# A minibinder on the surface of a tail tube GTA-gp10-like protein

The surface that the binder covered was largely helical, with a short loop at one side, and it mixed nonpolar side chains with charges of both signs. It belonged to a tail tube GTA-gp10-like protein from Hyphomicrobiales, of which the sequence here may be a single domain.

Target: MPTLDLRFPGVLNSREMLVAEAIHARAWHAIGDDLGLVGDEAEQAKARLGGIVVRLLANGPRSMGDLTTAAIQTFREANPTGVTGR

Starting binder, 91 residues: SALRDEFLELREAKSKKELRRLAKEIIKKYSPKEIKEGAKKIGKEYEKKFLKQGNEDGAFVVRNFMNRVGGNMEDVEEILMDVAFFLALVM

This is the structural model for those sequences.
């Protein structure tokens, strides 16, 4: 029945949201300065990373380290020059 | 708005304990209805922003947040916790 390859939004509970925030912060710390983005462009990139983290976490249990690494790699594959191009 | 500014302050909390304390202060000032409507309003604000930008990942985070707030949450403290976590993912 799902038309998407992702779980429904809102499946995360409060604990999972807290974990998502922690992963996001770790991933952003690792890559954010290298992107050189400011203002709205930085917010767009943070939100893209947030969506990646939420999707990865919703797909099943993985360690925080594995999820952080996967989030960074997924972000870089989608943004190969460090810009929000699609 | 004053409530929106309170939400932004929640995002800046340094611990889960501080976050819950700030949330309780908001509950003293605002009704459950006001808090829920404010949460929906800030969610819609970010949805518009991300759709204009073509930022589907950001829109997905907004959708996750809006489903939690709009569906079944009668506990306003948990709504405020969700607001803080949402803002941390998109700000």
């Amino acid at each position: 029945m799902p038309t998407l390859d992702l779980r429904f939004p809102g499946v995360l509970n409060s604990r999972e949201m807290l974990v998502a925030e922690a992963i996001h912060a770790r991933a952003w710390h690792a890559i954010g300065d290298d992107l050189g983005l400011v203002g709205d462009e930085a917010e767009q990139a943070k939100a893209r990373l947030g969506g990646i983290v939420v999707r990865l976490l919703a797909n099943g249990p993985r360690s925080m380290g594995d999820l952080t690494t996967a989030a960074i790699q997924t972000f870089r594959e989608a943004n190969p020059t460090g810009v929000t191009g699609r | 708005s004053a409530l929106r500014d309170e939400f932004l302050e929640l995002r800046e909390a340094k611990s889960k304990k501080e976050l819950r304390r700030l949330a309780k202060e908001i509950i003293k000032k605002y009704s459950p209805k006001e808090i829920k409507e404010g949460a929906k309003k800030i969610g819609k604000e970010y949805e518009k922003k991300f759709l204009k930008q073509g930022n589907e990942d950001g829109a997905f985070v907004v959708r996750n947040f809006m489903n939690r707030v709009g569906g079944n949450m009668e506990d306003v403290e948990e709504i405020l916790m969700d607001v803080a976590f949402f803002l941390a993912l998109v700000m």

All structures and outcomes below were computational predictions, not laboratory observations. Each design was made from, and compared with, the best so far, called the current lead. Changed positions always belong to the binder.

## The target's loop and flanking helices

The first design changed R to N at position 68 and F to P at position 85. R68, in helix 4, had hydrogen-bonded to the target's S14 and L12 backbone, while F85, in helix 5, had rested on its M17 and L18. Our calculations indicated that the pair strongly disfavored complex formation. No reliable binding mode emerged, and either change could have been responsible.

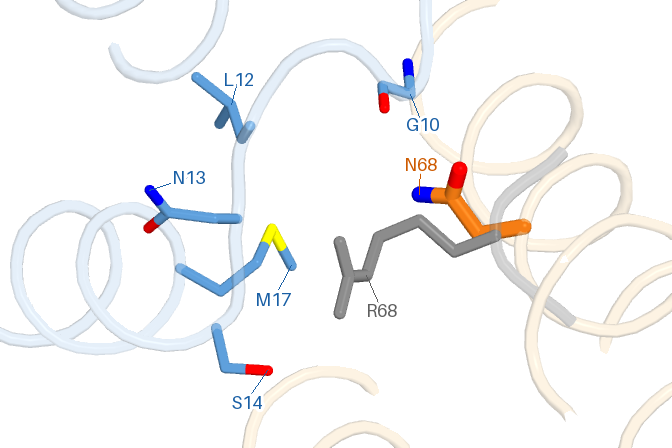
R to N at position 68, overlaid on the lead's pose near the target's L12, N13 and S14, with the old side chain gray, the new one orange and target residues blue. Throughout, dashed lines are the polar contacts of just the one model drawn; the text goes by what most predictions agree on, which may be fewer bonds.

Next came F to L at position 50 and R to N at position 63. F50, in helix 3, had lain against the target's A47; R63, in helix 4, had no lasting partner. This sequence was predicted to bind more loosely, with an uncertain placement. Leucine may have covered the small alanine less well, or asparagine may have weakened helix 4.

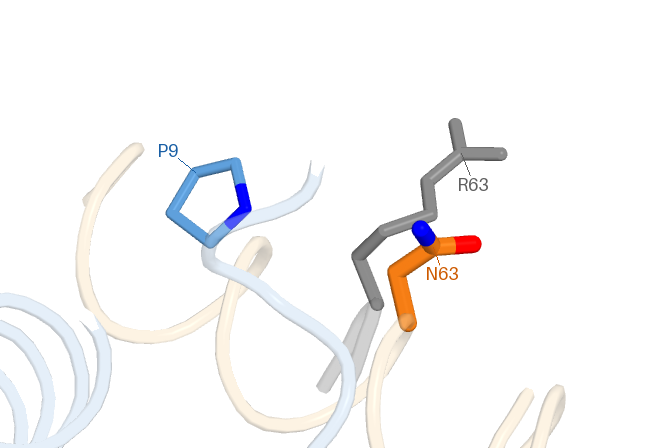
R to N at position 63, near the target's P9.

Another design combined N to D at position 64 with M to G at position 91. N64, in helix 4, had grazed the target's G10–L12, M17 and V54, and the terminal M91 had hydrogen-bonded through its backbone to the target's K46. In the model, the pair seemed highly unfavorable to binding. The arrangement was unresolved, but a negative charge among nonpolar groups could have been costly.

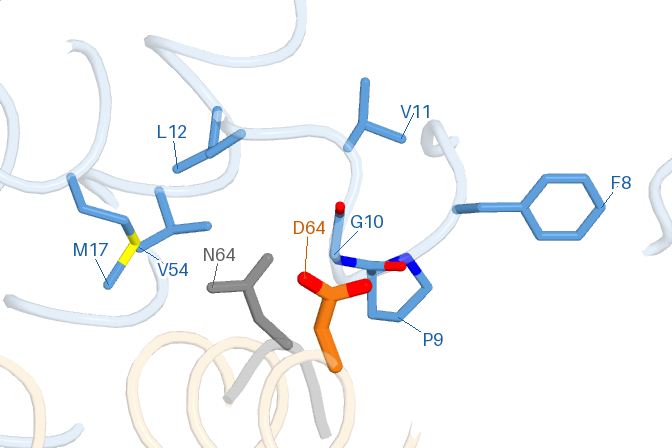
N to D at position 64, overlaid on the lead's pose beside the target's V11, L12, M17 and V54.

N to P at position 64 altered the same lightly touching residue, together with N to E at position 67, a helix 4 site without a regular partner. The predicted complex was likely looser than the current lead's, and its geometry was doubtful. Proline lacks a backbone NH and may have distorted the helix.

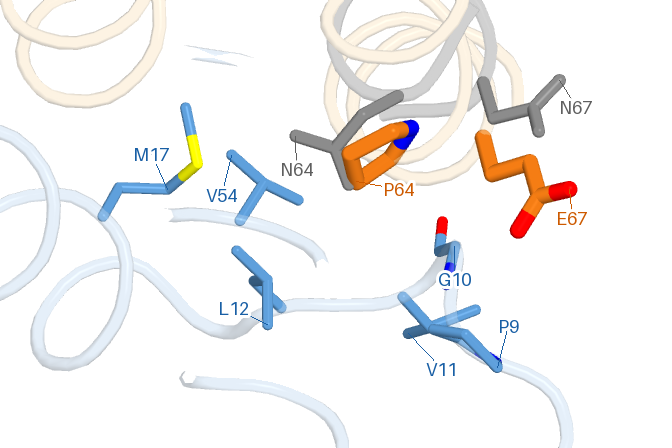
N to P at position 64 and N to E at position 67, near the target's P9–L12.

Q to N at position 53 was paired with R to S at position 68. Q53, in helix 3, had leaned on the target's Q44, and R68 had engaged its L12–S14. The calculations indicated that the pair was roughly neutral toward complex formation, and the lead was retained. N53 still met Q44, whereas S68 only brushed L12. New contacts, including a salt bridge from the binder's K49 to the target's D40, may have compensated.

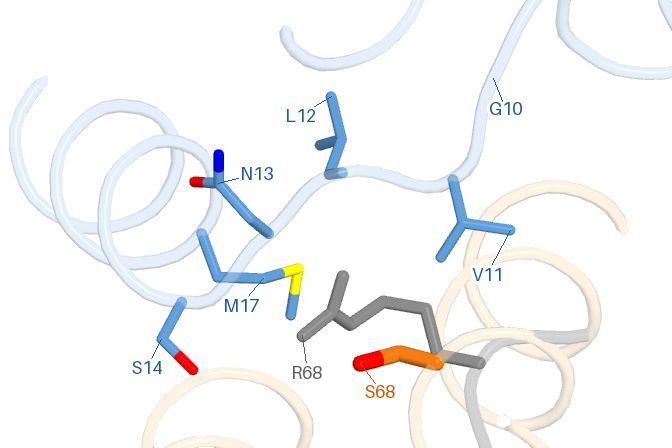
R to S at position 68, beside the target's L12, N13 and S14.

## The binder's helix 5 and the rim near the target's Q44

N to T at position 55 accompanied F to W at position 85. The loop residue N55 had hydrogen-bonded to the target's Q44 backbone and touched its R48; F85 had covered its M17 and L18. This sequence was expected to bind much more loosely, and no dependable structure resulted. Threonine may have missed the hydrogen bond, or tryptophan may have been too bulky.

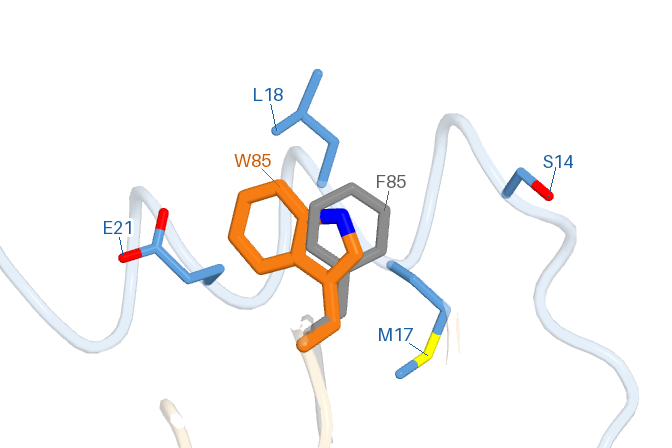
F to W at position 85, overlaid on the lead's pose by the target's M17, L18 and E21.

The following design carried Q to M at position 53 and M to L at position 91, whose original residues had met the target's Q44 and K46, respectively. Together they seemed unfavorable to predicted binding. The binder's position was unclear, and the earlier contacts offered little explanation, since leucine has the same backbone groups as methionine.

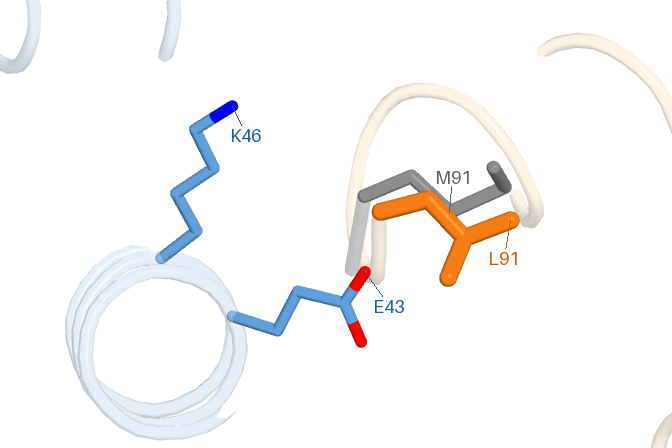
M to L at position 91, overlaid on the lead's pose near the target's E43 and K46.

In helix 5, A to Q at position 88 and V to W at position 90 enlarged residues that had sat against the target's E21 and A47, respectively. The modelled complex was likely far looser than the current lead's. No trustworthy fit was found, perhaps because one or both side chains held the surfaces apart.

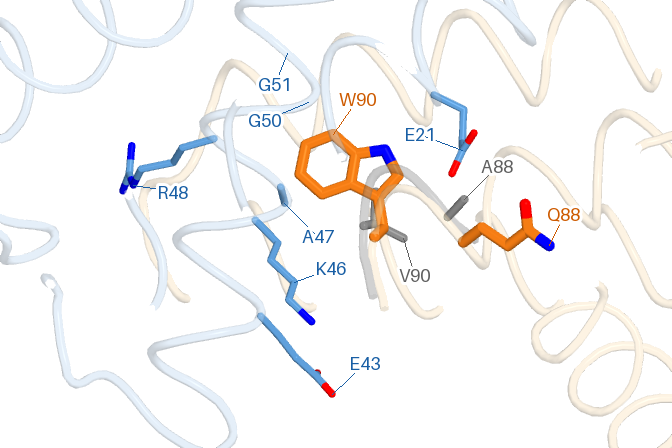
A to Q at position 88 and V to W at position 90, overlaid on the lead's pose near the target's E21, K46 and A47.

F to P at position 85 was then made alone, removing the aromatic ring from the target's M17 and L18. Our calculations indicated that it favored complex formation, and this design became the current lead. P85 kept both partners and also reached the target's E21. The binder's K16 met L18, while its R68 lost the hydrogen bond to L12. A compact, nonpolar ring may have seated helix 5 better. In hindsight, the first design's setback implicated N68, alone or combined with proline, although serine had been tolerated there.

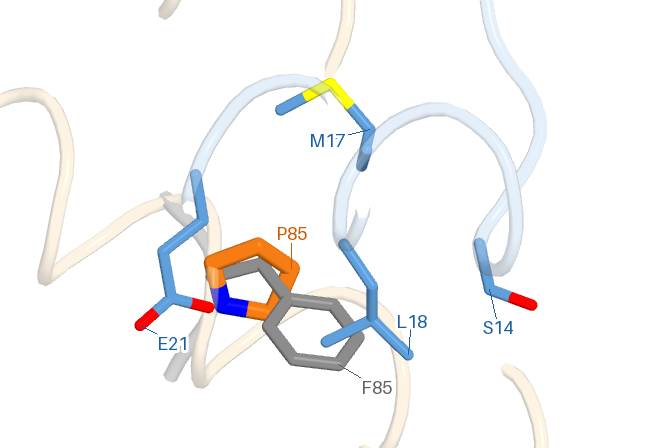
F to P at position 85, facing the target's M17, L18 and E21.

## Charges and nonpolar patches on the target's helices

Helix 4 received D to E at position 57 and F to E at position 60. D57 had touched the target's R48 and formed a salt bridge with its R55, and F60 had covered its V54 and R55. This sequence was predicted to bind far more loosely, without a well-defined orientation. Despite the nearby arginines, glutamate was probably poor cover for valine, though the longer acid at 57 may also have mattered.

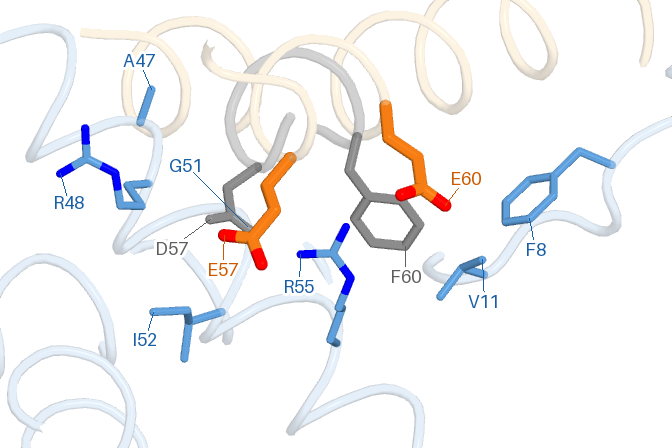
D to E at position 57 and F to E at position 60, overlaid on the lead's pose near the target's R48, G51 and R55.

In helix 5, D to E at position 82 was joined by A to K at position 84. D82 had hydrogen-bonded to the target's S14 backbone, and A84 had scarcely reached its E21. The pair seemed favorable to computed binding and was carried forward in the new lead. E82 preserved the hydrogen bond, and K84 formed a salt bridge with E21. That charge pairing was a plausible source of the gain, but neither change was tested alone.

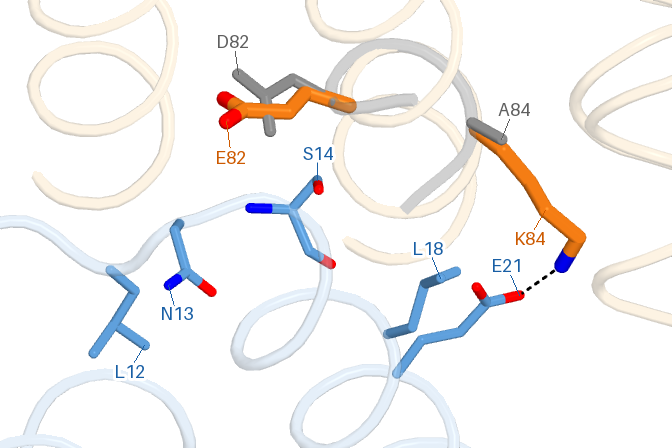
D to E at position 82 and A to K at position 84, near the target's S14, L18 and E21.

F to K at position 50 was combined with M to L at position 91, replacing the ring against the target's A47 and the residue bonded to its K46. The predicted complex was likely much looser than the current lead's, with no settled arrangement. Lysine may have suited the nonpolar alanine poorly, although L91 had now appeared twice in weaker designs.

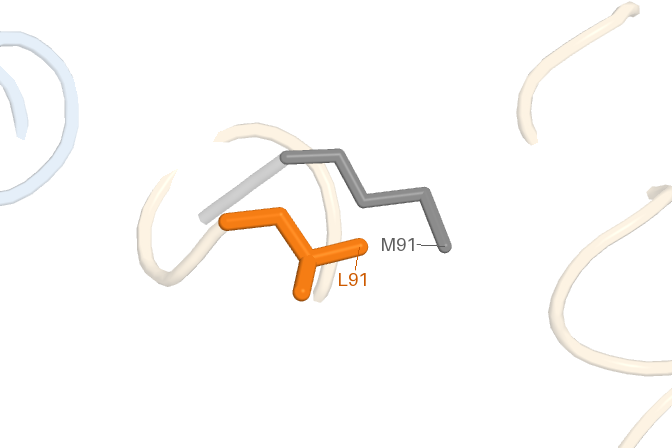
M to L at position 91, with no target residue near enough to be shown.

F to N at position 60 and K to A at position 84 altered the cover over the target's V54 and R55 and the salt bridge to its E21. The calculations indicated that these changes greatly disfavored complex formation, and they gave no credible structure. Earlier leads had managed with A84, so suspicion fell more on the small, polar N60.

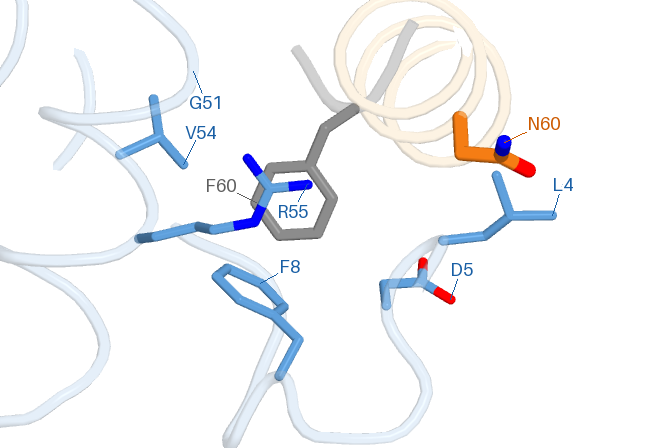
F to N at position 60, overlaid on the lead's pose by the target's F8, V54 and R55.

R to H at position 63 came with P to G at position 85. R63 had lacked a stable partner, while P85 had rested on the target's M17 and L18. This sequence was expected to bind much more loosely. H63 reached the target's P9, but G85 only skimmed its M17 and E21. Glycine probably left the nonpolar patch uncovered and made the helix more flexible, though histidine's part was not separated.

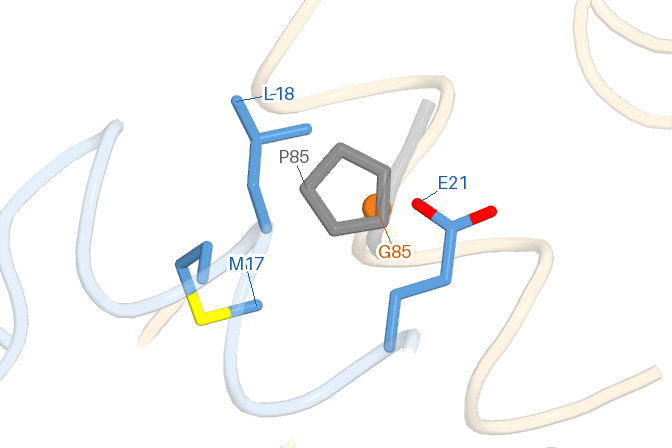
P to G at position 85, opposite the target's M17, L18 and E21.

## Along the binder's helix 4

G to V at position 58 was paired with N to W at position 64. G58 had lain just within reach of the target's A47. In the current lead, N64 nestled against the target's V11 and L12 and hydrogen-bonded to the L12 backbone. The changes seemed very unfavorable to modelled binding. The geometry was uncertain, but either could have caused crowding, and tryptophan was unlikely to reproduce the hydrogen bond.

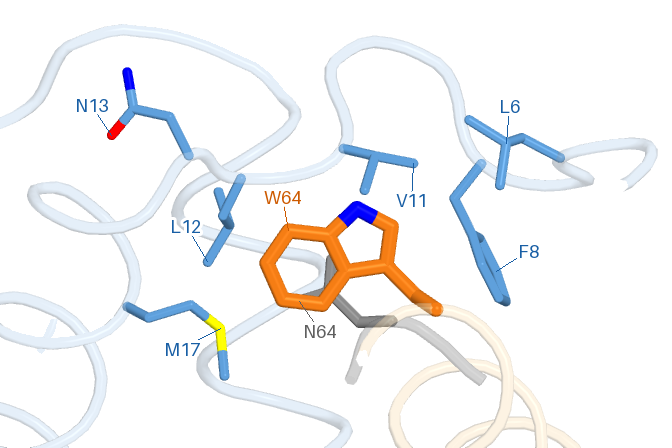
N to W at position 64, near the target's F8, V11, L12 and M17.

K to R at position 49, in helix 3, accompanied N to H at position 67. K49 had formed a salt bridge with the target's E43, and N67 by now touched its V11. The predicted complex was likely no different in strength from the current lead's, and the changes were not kept. R49 hardly reached E43, H67 stayed on V11, and the binder's K84 gained contact with the target's L18. The salt bridge may have contributed little, or its loss was offset.

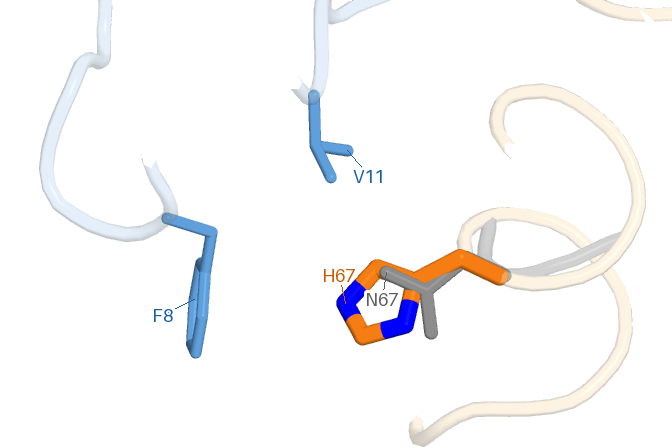
N to H at position 67, beside the target's F8 and V11.

E to D at position 56 shortened a side chain that had only grazed the target's R55. Our calculations indicated that it was essentially neutral toward complex formation, so the lead stood. D56 made the same marginal contact, suggesting that the acid's length mattered little here.

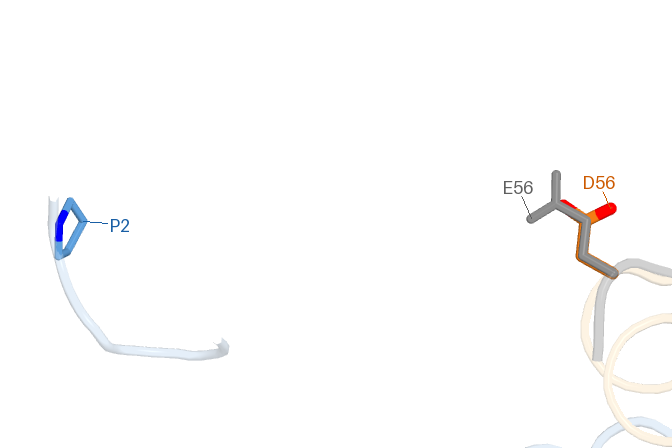
E to D at position 56, near the target's P2.

F to I at position 60 was combined with N to E at position 67, whose previous residues had lain on the target's V54 and R55 and on its V11, respectively. This sequence was predicted to bind more tightly and became the current lead. Both new residues kept those partners. Unlike glutamate or asparagine at 60, isoleucine preserved nonpolar cover, and glutamate at 67 may have stabilized the helix. The contacts did not reveal which produced the gain.

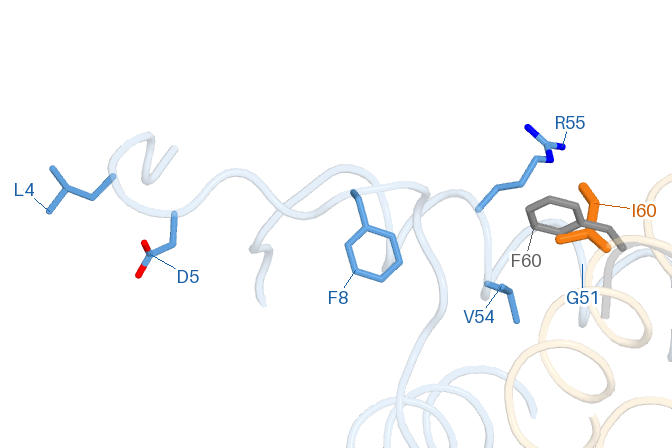
F to I at position 60, beside the target's F8, V54 and R55.

N to I at position 64, made alone, replaced the amide that had touched the target's V11 and hydrogen-bonded to its L12 backbone. In the model it seemed strongly unfavorable to binding, and it was not adopted. I64 met the target's L12, M17 and V54 but could not form that bond, and the binder's I60 lost contact with V54. The site apparently preferred a small, neutral polar group, consistent with the results for aspartate, proline and tryptophan.

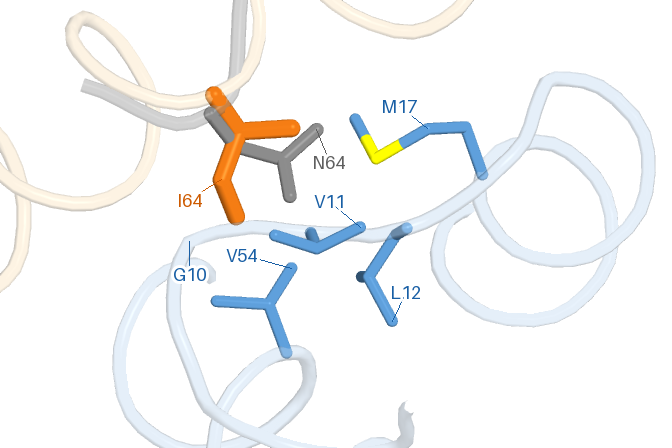
N to I at position 64, among the target's V11, L12, M17 and V54.

## What the target's surface wanted

The best design overall carried I60, E67, E82, K84 and P85. It was predicted to bind far better than the starting binder, with a confidently modelled interface.

Final binder: SALRDEFLELREAKSKKELRRLAKEIIKKYSPKEIKEGAKKIGKEYEKKFLKQGNEDGAIVVRNFMERVGGNMEDVEEILMEVKPFLALVM

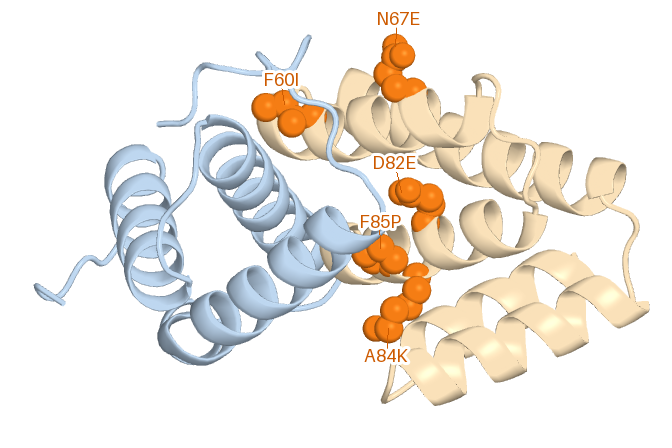
The whole final complex, with the target pale blue, the binder pale orange and side chains that differ from the start as orange spheres.

The predictions favored an interface carried mainly by the binder's helices 4 and 5. The clearest preferences, each supported by a single change, were for N64 at the target's L12 backbone and compact P85 on its M17 and L18. Paired changes supported a nonpolar residue at 60 over the target's V54 and R55, a positive charge at 84 facing its E21, and an acid at 82 by its S14.

The best model also retained the binder's D57 against the target's R55, F50 on its A47, N55 at its Q44 backbone and M91 at its K46, although their individual contributions were never isolated. Binder positions 49, 53, 56, 67 and 68 each accepted at least one alternative.

The predictions argued against replacing N64 and, less certainly because the changes came in pairs, against polar residues at 60, glycine or tryptophan at 85, asparagine at 68, and added bulk at 58, 88 or 90.